# Nanobody variants against ribosomal protein bS6

The target was the bacterial small ribosomal subunit protein bS6.

Target sequence: MFPKNYETVFILTPVLSDAQMKDAVDKFRKVLTDNGAELIHEESMGLRKLAYTIQHKNTGYYQLFEFKAPGTIVEKLNTEYLRDERVIRHLTTALDKHAVEYNERKRKGLVGKKKQQTENAGEAK

Starting nanobody, numbered sequentially along the chain: EVQLVESGGGLVQPGGSLTLSCAASGFAVSKSIMAWYRQAPGKKRELVAGIFPGGIINYDDSVKGRFTISRDNAKNSVYLQMNSLRAEDTAVYYCARFPTSDFDDFTRVWGQGTLVTVSS

Co-folded model of the target and the binder:
Amino acid sequence: MFPKNYETVFILTPVLSDAQMKDAVDKFRKVLTDNGAELIHEESMGLRKLAYTIQHKNTGYYQLFEFKAPGTIVEKLNTEYLRDERVIRHLTTALDKHAVEYNERKRKGLVGKKKQQTENAGEAK
Amino acid sequence: EVQLVESGGGLVQPGGSLTLSCAASGFAVSKSIMAWYRQAPGKKRELVAGIFPGGIINYDDSVKGRFTISRDNAKNSVYLQMNSLRAEDTAVYYCARFPTSDFDDFTRVWGQGTLVTVSS
Repeated sequence: MFPKNYETVFILTPVLSDAQMKDAVDKFRKVLTDNGAELIHEESMGLRKLAYTIQHKNTGYYQLFEFKAPGTIVEKLNTEYLRDERVIRHLTTALDKHAVEYNERKRKGLVGKKKQQTENAGEAK
Repeated sequence: EVQLVESGGGLVQPGGSLTLSCAASGFAVSKSIMAWYRQAPGKKRELVAGIFPGGIINYDDSVKGRFTISRDNAKNSVYLQMNSLRAEDTAVYYCARFPTSDFDDFTRVWGQGTLVTVSS
């Protein structure tokens, strides 16, 4: 099975200390790396609801991983999410080439720089 | 009506013990994530301990080994046994029900709190 790029977002219950939230994040990172996934990016989004996957928020600890892996690893990841009561919600999405390119540009600041310039010009000094 | 009623708070000397109780109504504690939180004056409310439907228990590191969370499903109640109490444990303690993946998103319920004062 050919590796694909994925984005996984999961929400941990707020019934965890900061140390326990870190331990849970470390668990799922390890699920990916121990099963041969190439971890591309990770991001903690804090105690809030993500705009990408949940429209209206309640409190939870949001974490994102971007990785490259065969789809069998996604099945393992989903199994581990489902058996972990600390995980309130999860979503794993395959990324097409345009999404991968956009994410790389965003991480390098190329999108933010263009966006900043456009916003300043639009403010009408 | 979902309600949580805490009891058992009071004044205790350092090194002493207290048991907090949380009587729940309107839902089954066995099917919910149940937790104790505390809030000291001027500080944010922080997690103390949680107990999950599957029986997984989590403690904040500051209380691990001293506090024990437990649940009595027949009495629909959650408890916090606090031993070896310290001045820094002084706070209002809250019982809380948190949603799981099996609940509708995000109806969190709090009790009114019970004050624990540890005075040297």

All structures and outcomes here were predicted by computation, and none was confirmed by experiment.

## S to K at position 101

Changing S to K at position 101, in CDR3, was expected to enhance affinity, and this candidate became the incumbent. The starting nanobody had no reliable placement on bS6. With lysine it settled into one, K101 lying against the target's helical L82 and hydrogen bonding to the backbone of loop residues D84 and V87. Lysine's reach probably mattered, since its carbon chain can cover a leucine while its amine finds carbonyls too distant for serine.

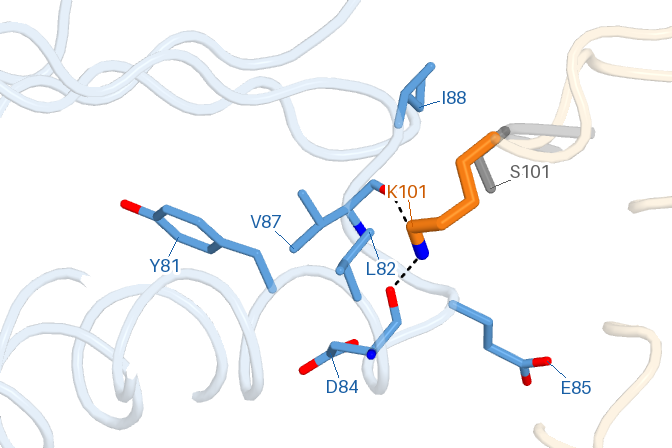
S to K at position 101, with the old side chain gray, the new one orange, and target residues including L82, D84 and V87 blue. In every panel, a dashed line is a polar contact in that particular model; the discussion ignores those that don't recur across predictions.

## R to D at position 108

The prediction hardly moved with R to D at position 108, so the incumbent stayed. In CDR3, arginine had grazed target P14 and T59, whereas aspartate rested against target K57. The binder's N58 also gained hydrogen bonds to target Q20 and the V15 backbone, but these additions brought no net advantage.

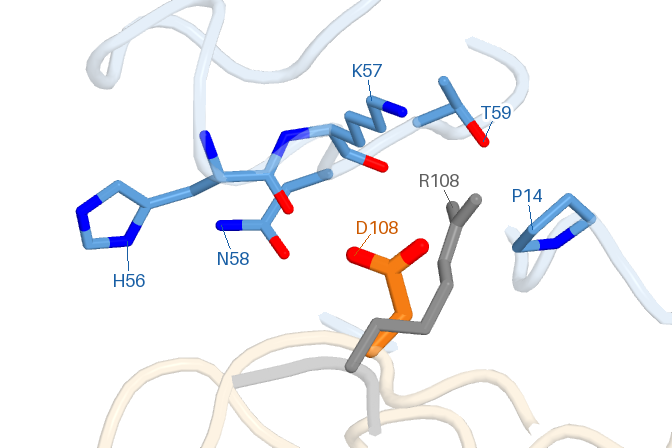
R to D at position 108, near target P14, K57 and T59.

## T to V at position 107

A candidate with T to V at position 107 came out level with the incumbent and was set aside. This CDR3 threonine had no persistent partner. Valine, similar in shape but nonpolar, leaned on target H56, apparently too peripheral a contact to matter.

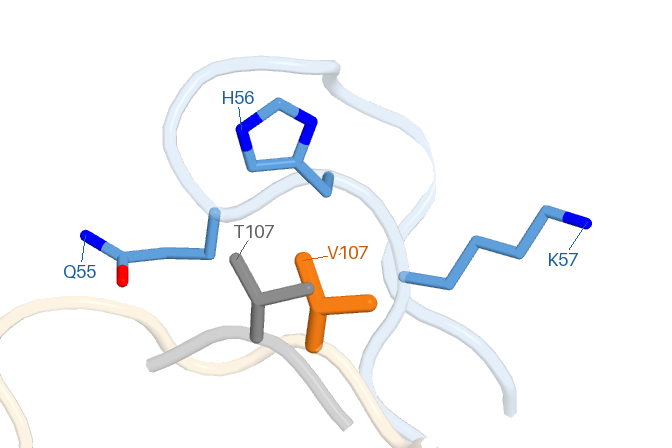
T to V at position 107, with target Q55, H56 and K57.

## T to Q at position 107

Expected affinity was also essentially unchanged by T to Q at position 107, and threonine was retained. The longer polar side chain found no lasting contact either, suggesting that this position contributed little.

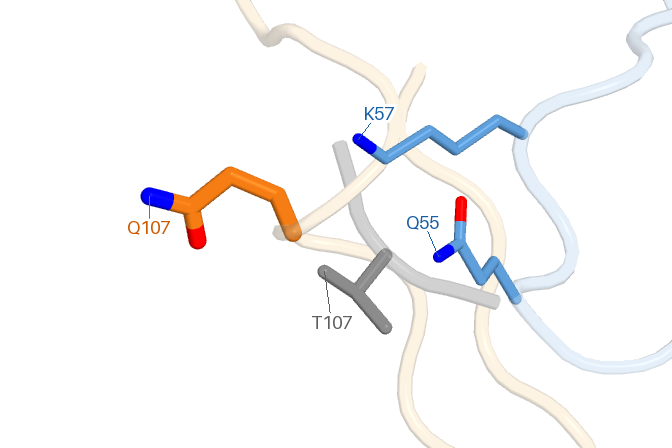
T to Q at position 107, with target Q55 and K57.

## G to D at position 55

In CDR2, G to D at position 55 came out far behind in the prediction. Glycine had only brushed target E85, yet with aspartate the nanobody could no longer be placed reliably. Repulsion from E85 could explain this, as could a turn that needed glycine's backbone freedom.

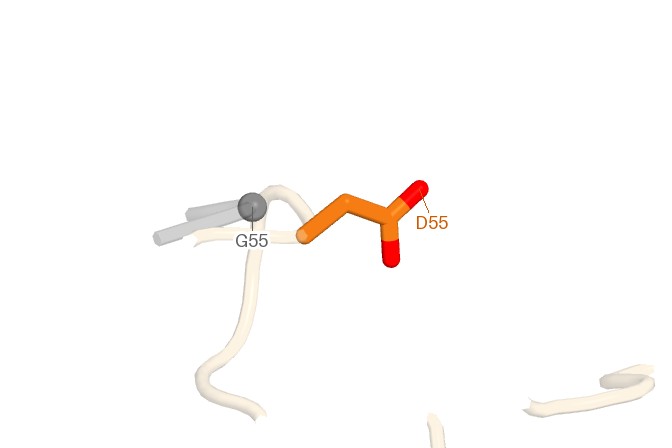
G to D at position 55, with no target residue close enough to be drawn.

## P to R at position 53

The change from P to R at position 53 was expected to reduce affinity. The CDR2 proline had made only glancing contact with target E85, and although arginine could in principle pair with that glutamate, the docking became uncertain. Proline's contribution may have been to hold the loop's shape.

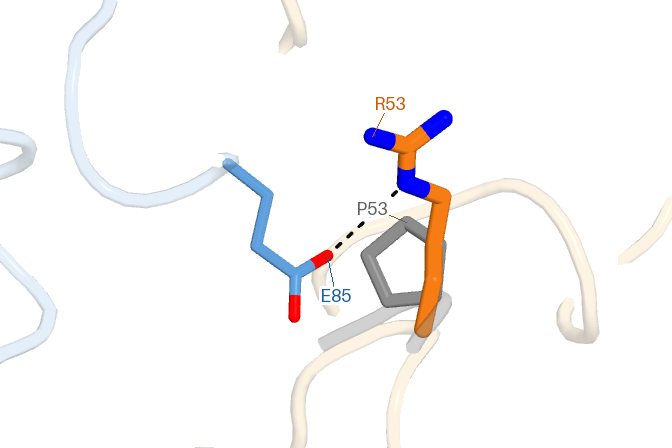
P to R at position 53, beside target E85.

## N to I at position 58 and F to I at position 98

Together, N to I at position 58 and F to I at position 98 fell behind in the prediction. In CDR2, N58 had lain against target L16, S17 and Q20, hydrogen bonding to the S17 backbone, while F98 in CDR3 had covered target P14 and V15. No dependable complex remained. Isoleucine offers neither a polar group nor a flat ring, but the loss could not be assigned to either change alone.

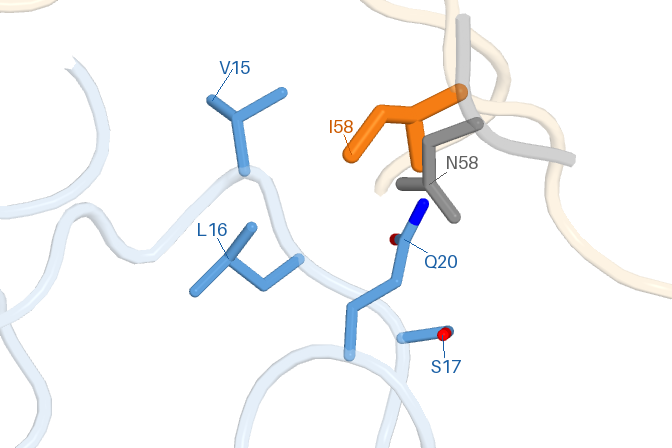
N to I at position 58, with target V15, L16, S17 and Q20.

## I to H at position 33

Lower affinity was expected from I to H at position 33, in CDR1. Isoleucine had sat against target T13 and V15, and histidine left the binding mode unresolved. A polar ring was probably a poor match for the methyl groups on that target loop.

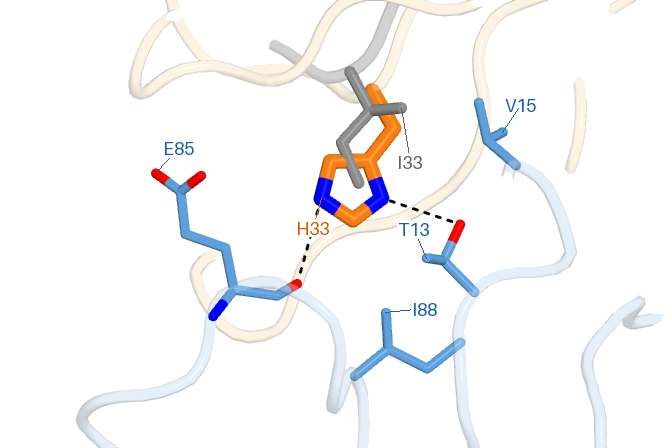
I to H at position 33, with target T13, V15, E85 and I88.

## F to H at position 103 and F to N at position 106

Combining F to H at position 103 with F to N at position 106 left the prediction about even, and neither CDR3 change was kept. Position 103 had no regular partner with either ring. N106 gave up phenylalanine's packing against target R89 and merely skimmed the target's N58, while binder F52 gained contact with target R86, possibly compensating.

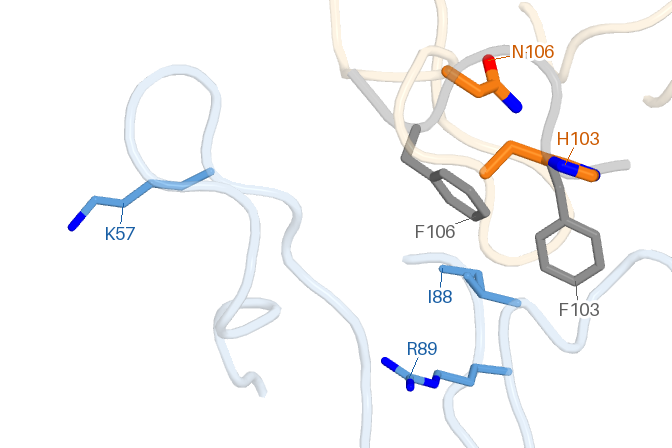
F to H at position 103 and F to N at position 106, with target K57, I88 and R89.

## F to W at position 52

Changing F to W at position 52 was expected to reduce affinity sharply. This CDR2 phenylalanine had nestled among target T13, V15, L16 and E85, bridging two loops. Tryptophan yielded no trustworthy placement, suggesting that the space could not take a larger ring.

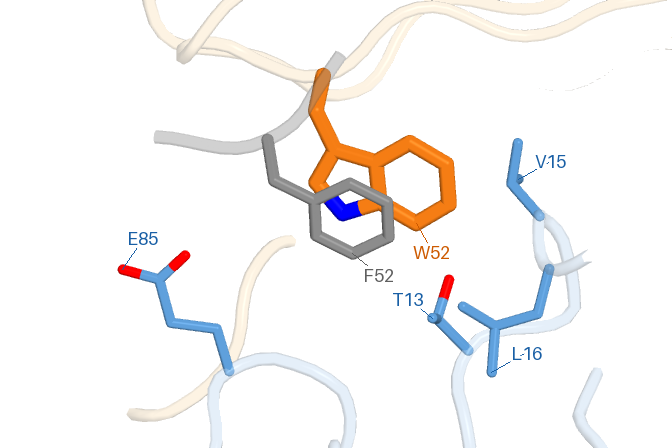
F to W at position 52, among target T13, V15, L16 and E85.

## F to R at position 52

The candidate with F to R at position 52 likewise came out far behind in the prediction, without a defined binding mode. Target E85 offered a potential salt bridge, but putting a charge where phenylalanine had covered V15 and L16 probably cost more. Along with tryptophan, this pointed to a site selective for both size and hydrophobicity.

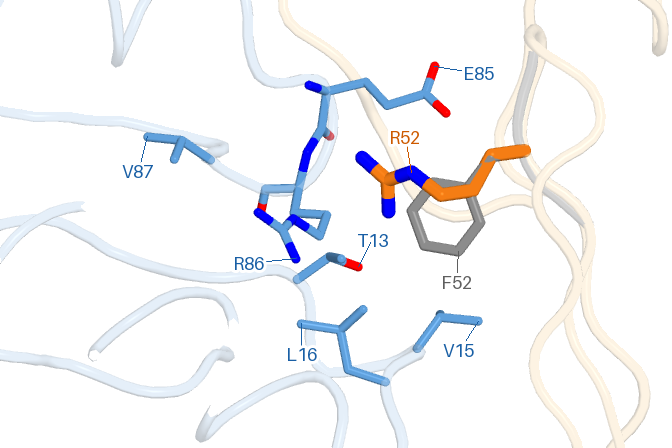
F to R at position 52, laid onto the earlier design's pose, with target residues including V15, L16 and E85.

## P to S at position 53

With P to S at position 53, the nanobody came out behind in the prediction. Serine hydrogen bonded to target E85 through both backbone and side chain, where proline had scarcely reached it, so the contacts did not explain the result. Loss of proline's rigidity would fit both this candidate and the arginine one.

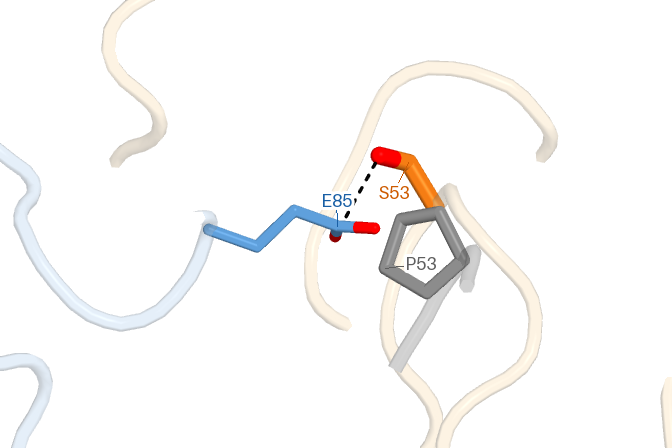
P to S at position 53, beside target E85.

## G to A at position 50

Adding a methyl group, through G to A at position 50 in CDR2, was expected to reduce affinity. Alanine pressed on target V15, which glycine had only grazed, and binder K101 lost its packing against target L82. The extra bulk may have nudged the partners apart. The incumbent still carried only the lysine change.

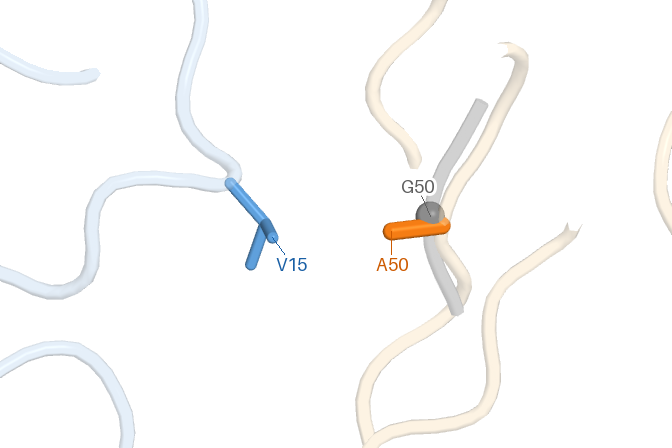
G to A at position 50, next to target V15.

## F to D at position 103 and R to I at position 108

The pairing of F to D at position 103 and R to I at position 108 came out ahead in the prediction and became the incumbent. Where F103 had lacked a stable contact, the D103 backbone hydrogen bonded to target R89, as did the backbone of binder K101. I108 rested on target T59, which arginine had only brushed. A more negative CDR3 may have sat better beside the strand bearing R89, though neither change was tested alone.

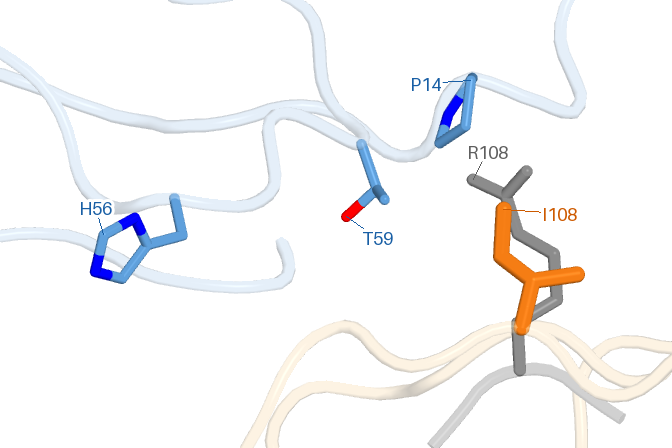
R to I at position 108, with target P14, H56 and T59.

## N to T at position 58

On that background, N to T at position 58 was expected to enhance affinity and was carried forward. Asparagine had been touching target L16 and Q20. Threonine kept those contacts, added S17, and hydrogen bonded to Q20 and the V15 backbone. Nearby, the binder's I57 backbone bonded to target Q20 and binder I56 reached target R86, although I108 lost target T59. The shorter side chain plausibly let CDR2 sit closer while still satisfying polar partners.

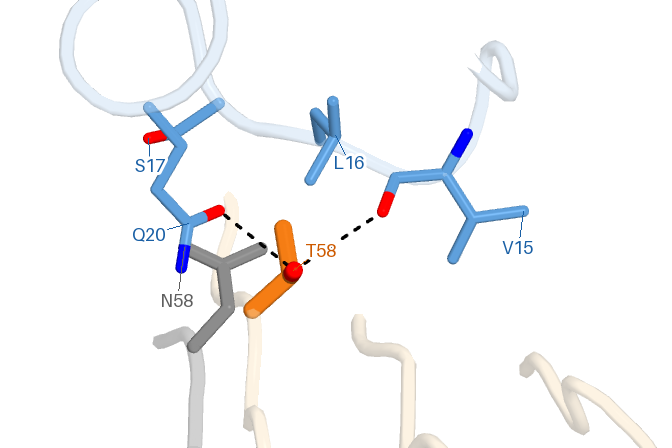
N to T at position 58, with target V15, L16, S17 and Q20.

## F to L at position 106

No appreciable shift in predicted affinity followed F to L at position 106, so phenylalanine stayed. Both side chains lay against target R89, a contact that apparently did not require an aromatic ring.

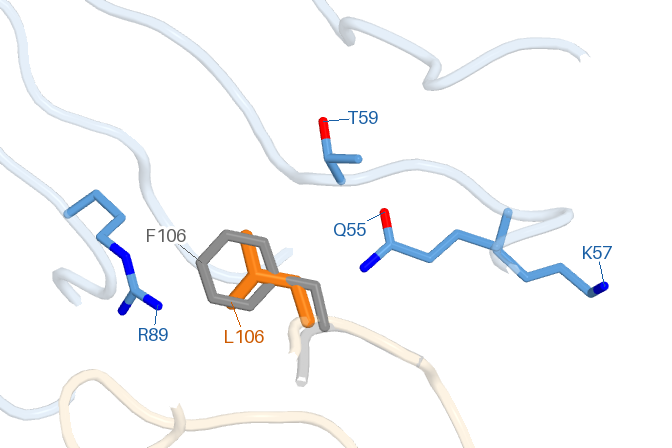
F to L at position 106, with target Q55, K57, T59 and R89.

## G to D at position 54 and F to Y at position 106

A candidate carrying G to D at position 54 and F to Y at position 106 came out far behind in the prediction. In CDR2, glycine's backbone had hydrogen bonded to target E85, and aspartate instead set a negative charge against that glutamate. Binder I56 lost target E85 and R86, and binder D103 lost its bond to R89. Y106 still lay against target R89, making repulsion at position 54 the likelier cause, although the changes were not separated.

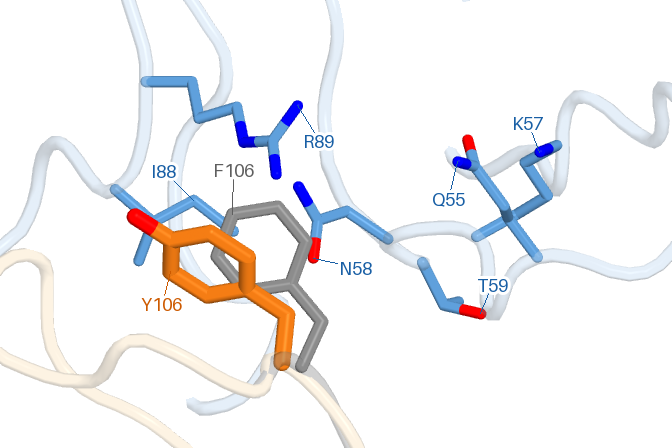
F to Y at position 106, with target residues including K57, I88 and R89.

## F to L at position 98 and F to W at position 106

Making F to L at position 98 alongside F to W at position 106 was expected to reduce affinity greatly. L98 still met target P14 and V15, and W106 added target I11 and I88 to R89, so the contacts offered no clear explanation. A looser fit by leucine and crowding by tryptophan were both possible.

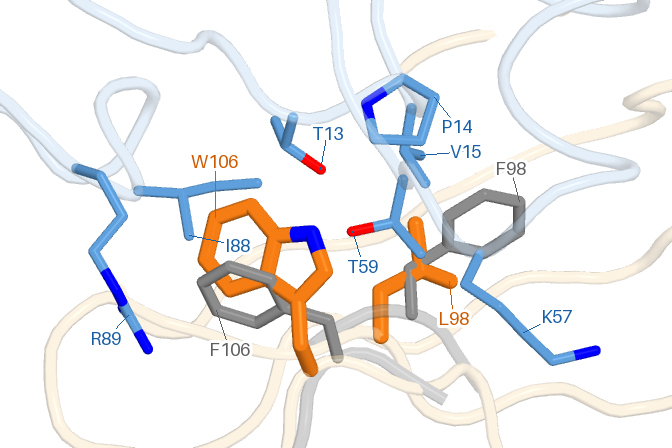
F to L at position 98 and F to W at position 106, with target residues including P14, V15, I88 and R89.

## The resulting nanobody and the target's preferences

The best design carried N to T at position 58, S to K at position 101, F to D at position 103 and R to I at position 108. It came out far ahead of the start in the prediction, with a confidently modelled interface.

Final sequence: EVQLVESGGGLVQPGGSLTLSCAASGFAVSKSIMAWYRQAPGKKRELVAGIFPGGIITYDDSVKGRFTISRDNAKNSVYLQMNSLRAEDTAVYYCARFPTKDDDDFTIVWGQGTLVTVSS

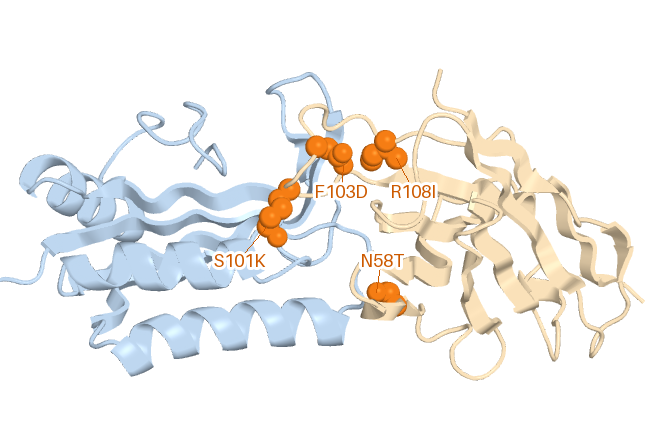
The whole final complex, with the target pale blue, the binder pale orange and side chains that differ from the start as orange spheres.

The predictions favored a snug nonpolar surface around the target loop from T13 to L16, centered on V15. Binder I33, A35, framework L47, F52 and F98 supplied it, with G50 apparently leaving room. Beside it, they preferred a small hydrogen-bonding residue, T58, facing target Q20 and the V15 backbone.

Along the target stretch from L82 to R89, they favored lysine's long, amine-tipped chain at binder position 101, with backbone hydrogen bonds from G54 to E85 and from K101 and D103 to R89. D103 and I108 were supported only as a pair. Binder position 107 tolerated both substitutions, and position 106 accepted leucine.

The changes to avoid, on these predictions, were added bulk at binder positions 50 and 52, polar or charged side chains at 33 and 52, replacement of P53, and aspartate near target E85, at position 55 and probably 54.